# Designing a nanobody against RlmB

The target is the 23S rRNA (guanosine(2251)-2'-O)-methyltransferase RlmB from Bacillota.

Target sequence: MTNYNKTDANVDENILIGRNPIREALKSGRDIEKILVQKGEISGSAREIIAKAREQKIIVQEVEKIRLDNVAPNHQGLVAFVSAYEYHDIDDILELAKTRGEEPFIIMLDGITDPHNLGAIIRSAECAGAHGIIIPSRRSAGLTATAVKASSGAVEHIHVAKVTNLVSTIQSLKKEGLWVYAADMEGEDYREVDFSGPVVLVIGAEGEGISKLVLENCDKKVSIPLKGQIQSLNASVAAGILMFEVMKGR

Starting nanobody, numbered sequentially along the chain: EVQLVESGGGLVQAGGSLRLSCAASGRTDDIYAMGWFRQAPGKERTFVARILWINGGTYYADSVKGRFTISRDNAKNTVYLQMNSLKPEDTAIYYCAAQGIGGRYSEWDYWGQGTQVTVSS

Predicted complex (target, then binder):
Amino acid sequence: MTNYNKTDANVDENILIGRNPIREALKSGRDIEKILVQKGEISGSAREIIAKAREQKIIVQEVEKIRLDNVAPNHQGLVAFVSAYEYHDIDDILELAKTRGEEPFIIMLDGITDPHNLGAIIRSAECAGAHGIIIPSRRSAGLTATAVKASSGAVEHIHVAKVTNLVSTIQSLKKEGLWVYAADMEGEDYREVDFSGPVVLVIGAEGEGISKLVLENCDKKVSIPLKGQIQSLNASVAAGILMFEVMKGR
Amino acid sequence: EVQLVESGGGLVQAGGSLRLSCAASGRTDDIYAMGWFRQAPGKERTFVARILWINGGTYYADSVKGRFTISRDNAKNTVYLQMNSLKPEDTAIYYCAAQGIGGRYSEWDYWGQGTQVTVSS
């Protein structure tokens, strides 16, 4: 059995590792307490990050490589210490859509327990222009250091909400006027579905799919037709395909 | 803080067309969406159509799809409802409404006084 917690045990969730997460944190104005940079400076992209940090009066400390090695592998010469990530609520997601003048687009995850999948979905959702991700408090990956790293800085630009009950959340969102689409192999071909208006897209675990009670509360089932012998997609891949189809009409 | 003024209502024969206008004034930079509702005699107010202020995304009630078109002219702070193939059941007071950025997502914060549309057989 693979031990996915080994990386998490070595990484504090208040630490950003490498160039991309730090660049995104600087762009978003996240509260960075300090940046450690490897002596002997690396490429122009690292230098650009440090220059921007100094413009914002962030403490930049030059350190030996071994000090960065002790914090995390694959640091690319840069580590930042930031405030802990704080989950948003559903109203924050809806407010973000209104502030941007856009139809709400929300991704809801049911049973996604792999932090790499969570991070990849957050990344794809941010790239697609979604306003938020909803995860349940139980039987779900959280925003661990692994998930944050896999998101490549996207958590700084999209809201992630954690809720205690997916069914009641769906019912509340439907009352707000959002249409809830479930990714399910018995659904309508996604290419034939009208995703206009405010949308919630529900993505389930590989193999097991969306839980029965959650599925029963969705407005429509949609499917990605498969021709091969393998009859399930990686959850983050399925999410990516469907979210960009939603964005096609936007 | 947003004022909405409807115009363009009137009497029209079934199968005919009519175009409603709604001019917005005041703090129009606070608008998220504008739309139309209607209220037939003795019935509750119902949704007709809405358009997002910034990106122009539209949404219609099933009863008017294909017959009504909502549009906007942001330079004039005005939205329009082009109503084609009118039926007697479209007879109602038509209200312009707006959603502000700062309110709850589903709330319609501002309302006009309404304009009468009467479709005769």

All structures and binding effects here are model predictions, and experiments might show something different.

## CDR2 and CDR3 around target Trp179 and Glu176

The first variant changes binder Tyr59 to Phe in CDR2 and is predicted to be harmless, with no gain. The tyrosine hydrogen-bonds to target Trp179 and rests against Gly197, whereas phenylalanine packs against both and against Pro198. The extra packing may offset the lost bond. The starting design remains the baseline.

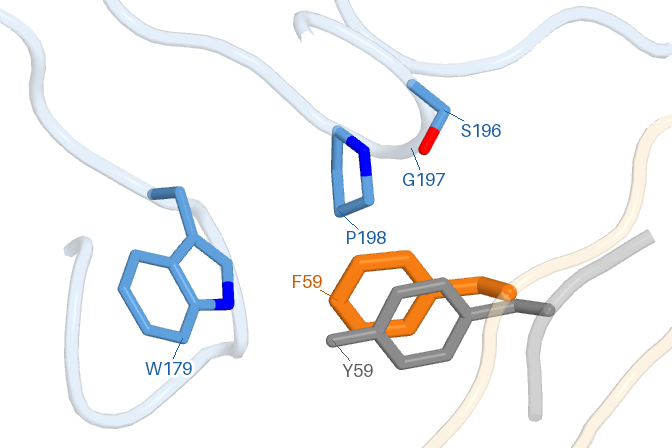
Tyr59 to Phe, with the old side chain gray, the new one orange, and target Trp179, Ser196, Gly197 and Pro198 blue. The close-ups each come from a single predicted structure, whose polar contacts are dashed; only those that persist from model to model count as bonds in the text.

Asn55 to Met in CDR2, combined with Gly100 to Lys, Ile101 to Thr and Ser106 to Ile in CDR3, is strongly disfavored by the calculation. In the baseline, binder Asn55 and Ile101 only graze the target, the Gly100 backbone bonds to target Lys98, and Ser106 bonds to target Glu176 through backbone and side chain. The variant cannot be placed reliably, and no single mutation can be blamed.

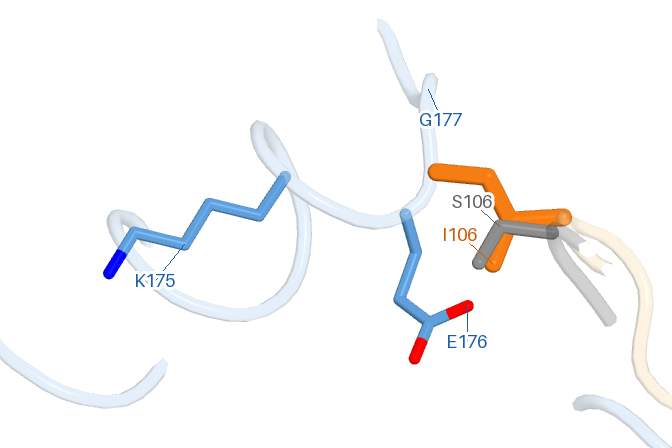
Ser106 to Ile beside target Lys175, Glu176 and Gly177.

Another combination, Tyr32 to Met in CDR1 with Tyr59 to Phe, Tyr105 to Phe and Ser106 to Lys, is predicted to be very harmful. It alters the binder tyrosines that lie against target Lys98, Tyr32 and Tyr105, along with the serine at target Glu176. No dependable complex emerges, and these effects cannot be separated.

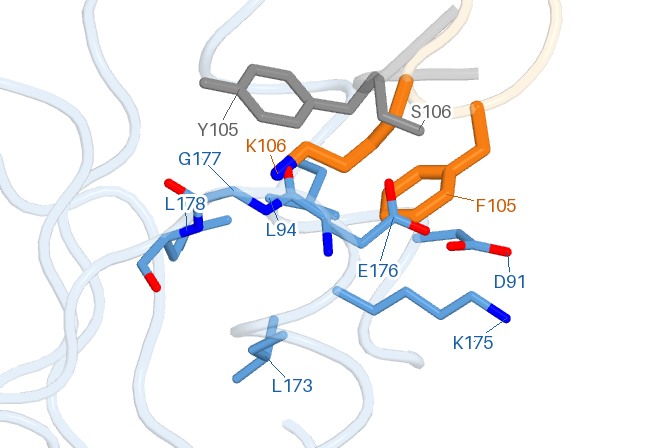
Tyr105 to Phe and Ser106 to Lys, laid onto the baseline pose near target Leu94, Glu176 and Leu178.

Taken alone, Ser106 to Thr is strongly disfavored. Threonine keeps a hydroxyl that could bond to target Glu176, yet the nanobody's position becomes uncertain. The serine also packs against that glutamate, so there may be no room for a branching methyl group.

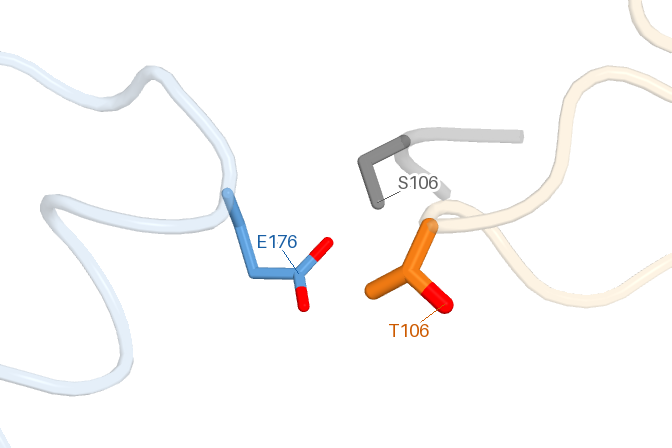
Ser106 to Thr next to target Glu176.

## Side chains facing target Lys98 to Pro104

In CDR2, Leu52 to Lys is predicted to do substantial harm. The leucine lies against target Glu102 and Glu103, which might seem to invite a positive charge, but lysine yields no convincing pose. Leucine probably covers the nonpolar portions of these residues, a job that a flexible, charged side chain does poorly.

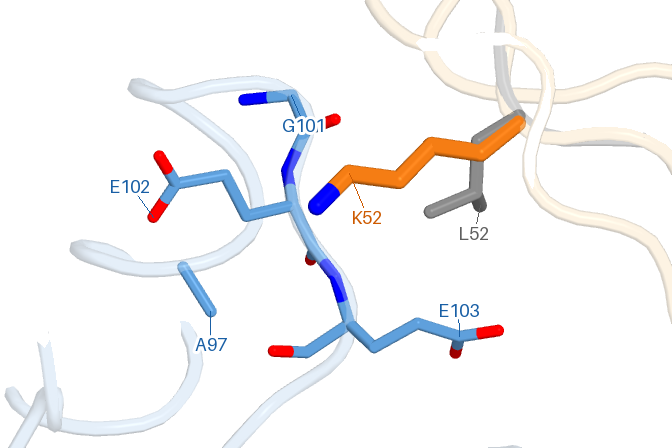
Leu52 to Lys, overlaid on the baseline pose by target Gly101, Glu102 and Glu103.

The calculation heavily disfavors Tyr32 to Phe. This CDR1 tyrosine packs against target Lys98, Gly101 and Glu102 and hydrogen-bonds to the Glu102 backbone. Removing just the hydroxyl leaves no reliable pose, which suggests that this bond anchors the ring.

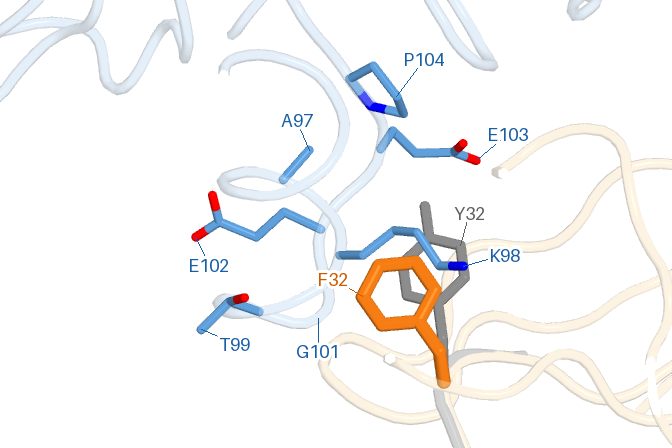
Tyr32 to Phe, laid onto the baseline pose near target Lys98, Gly101 and Glu102.

Changing Tyr105 to Arg in CDR3 is predicted to be very harmful. The tyrosine sits among target Leu94, Lys98, Pro104, Glu176 and Leu178, and with arginine the complex is poorly defined. A charged guanidinium group is likely a bad match for the leucines and proline.

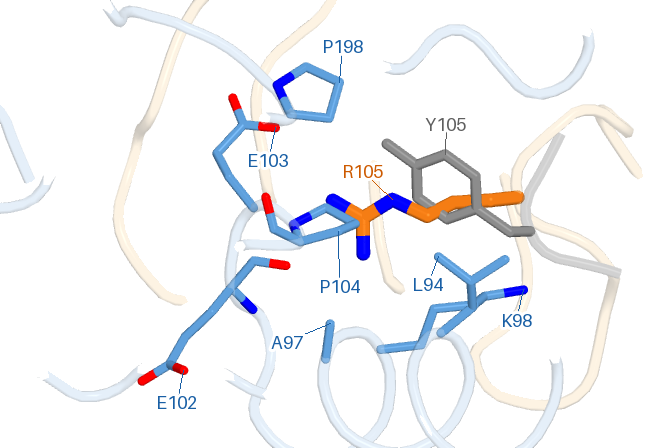
Tyr105 to Arg, superposed on the baseline pose near target Leu94, Lys98 and Pro104.

At the same position, Tyr105 to Phe is also strongly disfavored. The ring survives, but a trustworthy pose does not. The baseline shows only packing for Tyr105, so its contacts do not explain why the hydroxyl matters.

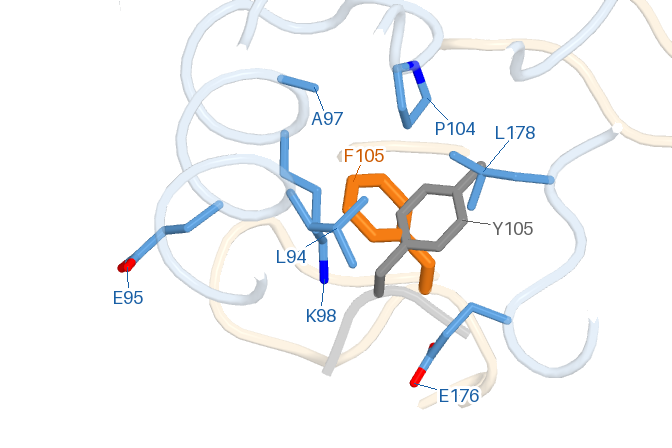
Tyr105 to Phe, laid onto the baseline pose among target Leu94, Lys98, Pro104, Glu176 and Leu178.

Back in CDR1, Tyr32 to Arg is predicted to be severely harmful. No clear docking replaces the tyrosine's fit against target Lys98, Gly101 and Glu102. Arginine can donate hydrogen bonds, but presumably not with the geometry of a hydroxyl on a rigid ring.

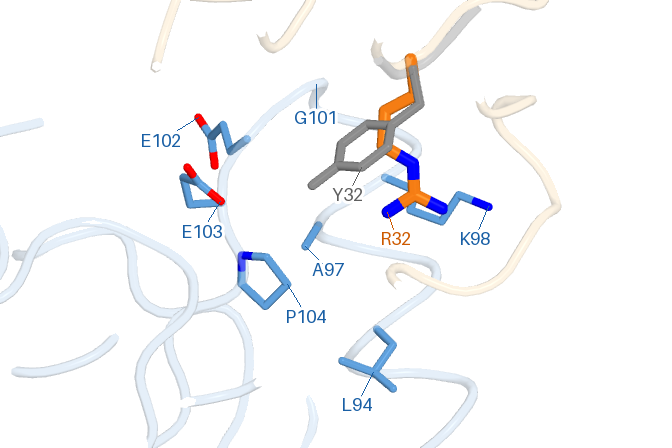
Tyr32 to Arg, overlaid on the baseline pose near target Lys98, Gly101, Glu102 and Glu103.

Tyr32 to Asp is likewise disfavored by a wide margin, and its placement is unreliable. Aspartate is probably too short to reproduce the tyrosine's packing and backbone bond, and it brings negative charge toward target Glu102 and Glu103.

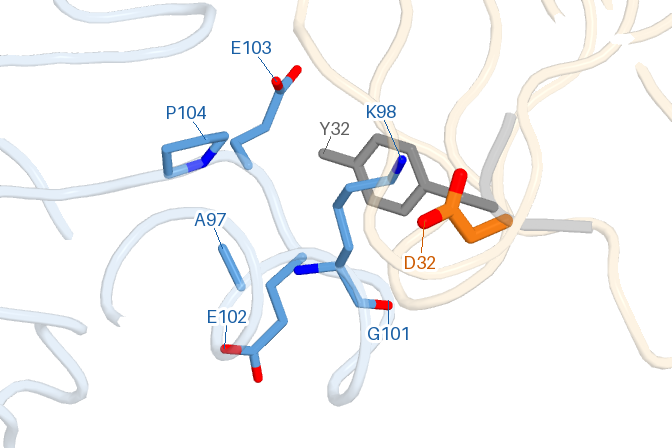
Tyr32 to Asp, superposed on the baseline pose beside target Lys98, Glu102 and Glu103.

## Around target Glu103, Lys98 and Glu176

In CDR2, Arg50 to His is favored by the calculation and enters the baseline. Arginine forms a salt bridge with target Glu103, while histidine hydrogen-bonds to that glutamate and packs against it. Binder Tyr59 also gains contact with target Pro198. The compact ring may allow a closer fit that outweighs the lost charge pair.

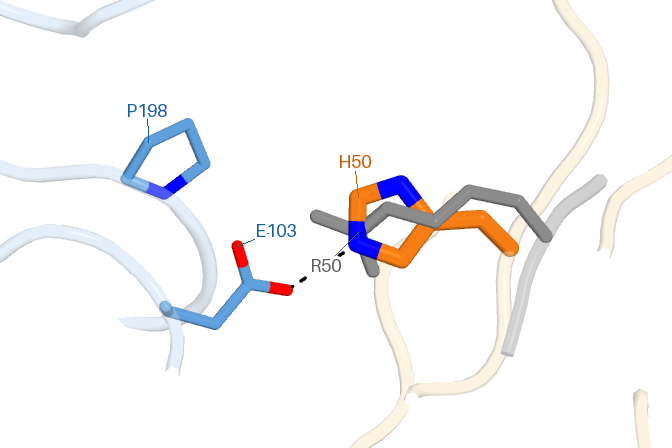
Arg50 to His with target Glu103 and Pro198.

On this baseline, Gly102 to Arg in CDR3 is predicted to be neutral. The glycine's backbone bond to target Lys98 gives way to a glancing contact, while binder Arg104 gains a salt bridge to target Asp91. Loss and gain may cancel, and the glycine is retained.

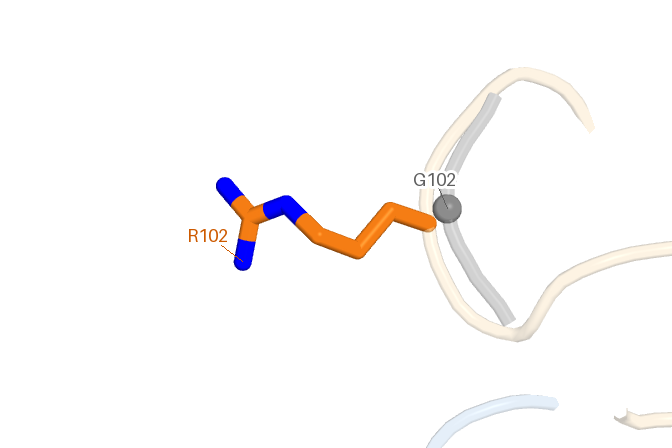
Gly102 to Arg, with no target residue close enough to be drawn.

The calculation strongly disfavors Ser106 to Asp. The serine hydrogen-bonds to and packs against target Glu176, whereas the variant finds no settled position. As with threonine, extra bulk may be the trouble, here probably compounded by repulsion between carboxylates.

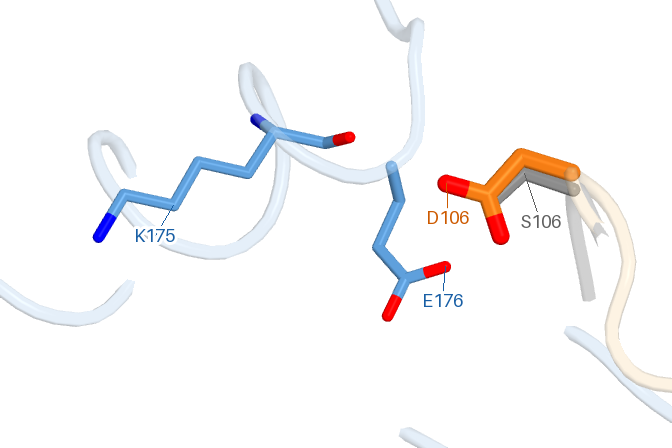
Ser106 to Asp beside target Lys175 and Glu176.

Tyr32 to Phe, now alongside His50, is again predicted to be very harmful. Without the hydroxyl that reaches the target's Glu102 backbone, the pose is once more uncertain. The change in CDR2 apparently cannot compensate.

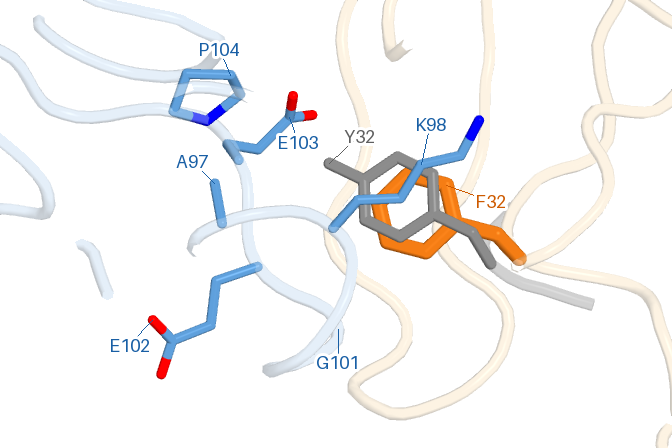
Tyr32 to Phe near target Lys98, Gly101 and Glu102.

## The patch at target Trp179 and Pro198

With His50 present, Tyr59 to Phe is predicted to be helpful and is carried forward. The hydrogen bond to target Trp179 becomes a packing contact, and the ring stays against target Ser196, Gly197 and Pro198. This mutation makes no appreciable difference in the starting design, so its value seems to depend on context. Perhaps His50 seats the ring where a purely nonpolar side chain fits better.

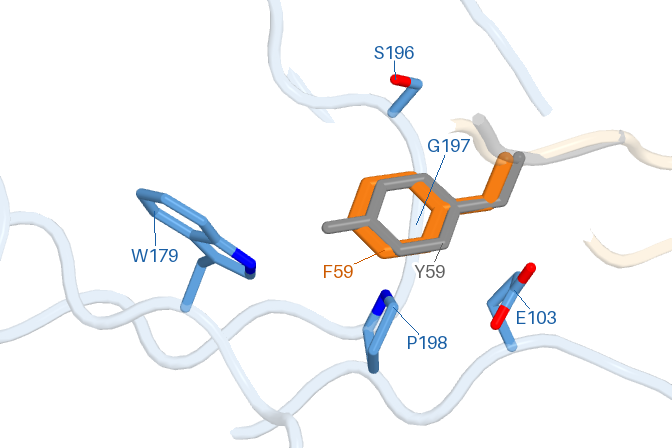
Tyr59 to Phe with target Trp179, Ser196, Gly197 and Pro198.

## CDR2 and CDR3 at target Gly101 and Lys98

A variant joining Ile54 to Ser in CDR2 with Gln99 to Glu, Gly100 to Ser and Glu107 to Gln in CDR3 is favored, and all four mutations enter the baseline. Where binder Ile54 packs against target Gly101, serine bonds to that glycine's backbone. Binder Glu99 turns a hydrogen bond with target Lys98 into a salt bridge and keeps the packing. Binder Ser100 preserves the backbone bond to the same lysine, and position 107 makes no lasting contact either way.

Elsewhere, binder Asn55 loses its bond to the target's Gly101 backbone, and the hydrogen bond from binder Ser106 shifts to the backbone of target Glu176. The new salt bridge and the Ser54 bond are plausible contributors, but no variant isolates either.

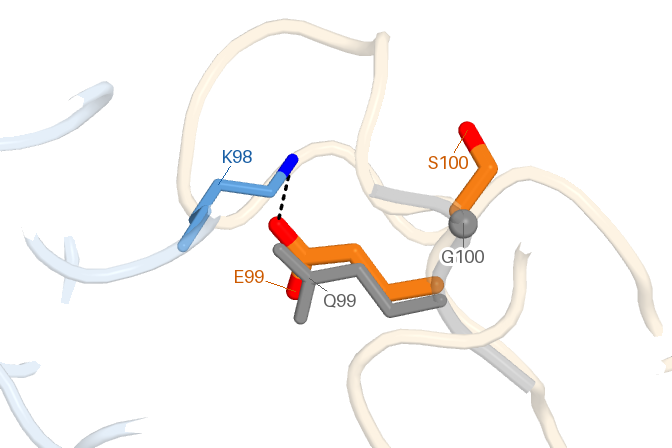
Gln99 to Glu and Gly100 to Ser beside target Lys98.

Further along CDR3, Gly103 to Ser is predicted to be highly harmful, so the baseline stands. The glycine backbone bonds to target Lys98, and with serine no credible arrangement is found. The loop may need a conformation that glycine adopts most easily, or may lack space for a side chain.

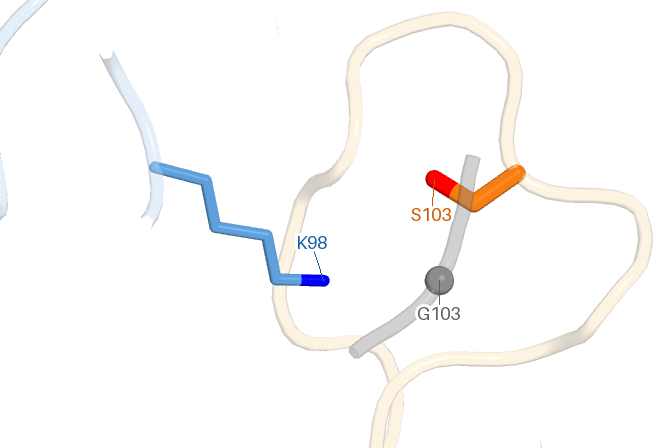
Gly103 to Ser next to target Lys98.

## The whole interface

The best design carries Arg50 to His, Ile54 to Ser, Tyr59 to Phe, Gln99 to Glu, Gly100 to Ser and Glu107 to Gln. The calculation strongly favors it over the start and models its interface with confidence.

Final sequence: EVQLVESGGGLVQAGGSLRLSCAASGRTDDIYAMGWFRQAPGKERTFVAHILWSNGGTFYADSVKGRFTISRDNAKNTVYLQMNSLKPEDTAIYYCAAESIGGRYSQWDYWGQGTQVTVSS

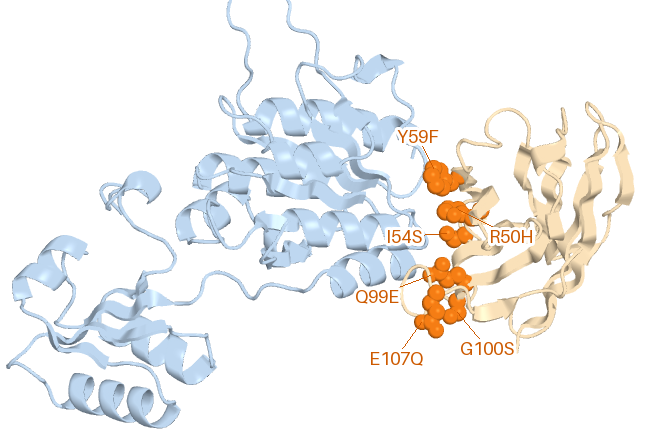
The final complex, with the target pale blue, the binder pale orange, and side chains that differ from the start as orange spheres.

The predictions favor a binder that surrounds target Lys98 and the loop after it while also reaching Glu176 and Trp179. On the binder, this means tyrosine at 32 for packing and a bond to the target backbone, tyrosine at 105 against the leucines and proline, nonpolar leucine at 52, glycine at 103 and a small serine at 106.

They also favor histidine over arginine at binder position 50 and, with that in place, phenylalanine at 59. Serine at 54 and glutamate at 99 suit target Gly101 and Lys98 chemically, though they are supported only as part of a group.

The changes to avoid, by these predictions, are removing the hydroxyl from binder Tyr32 or Tyr105, enlarging Gly103 or Ser106, and putting charge at 32, 52 or 105, even where an opposite charge lies nearby on the target.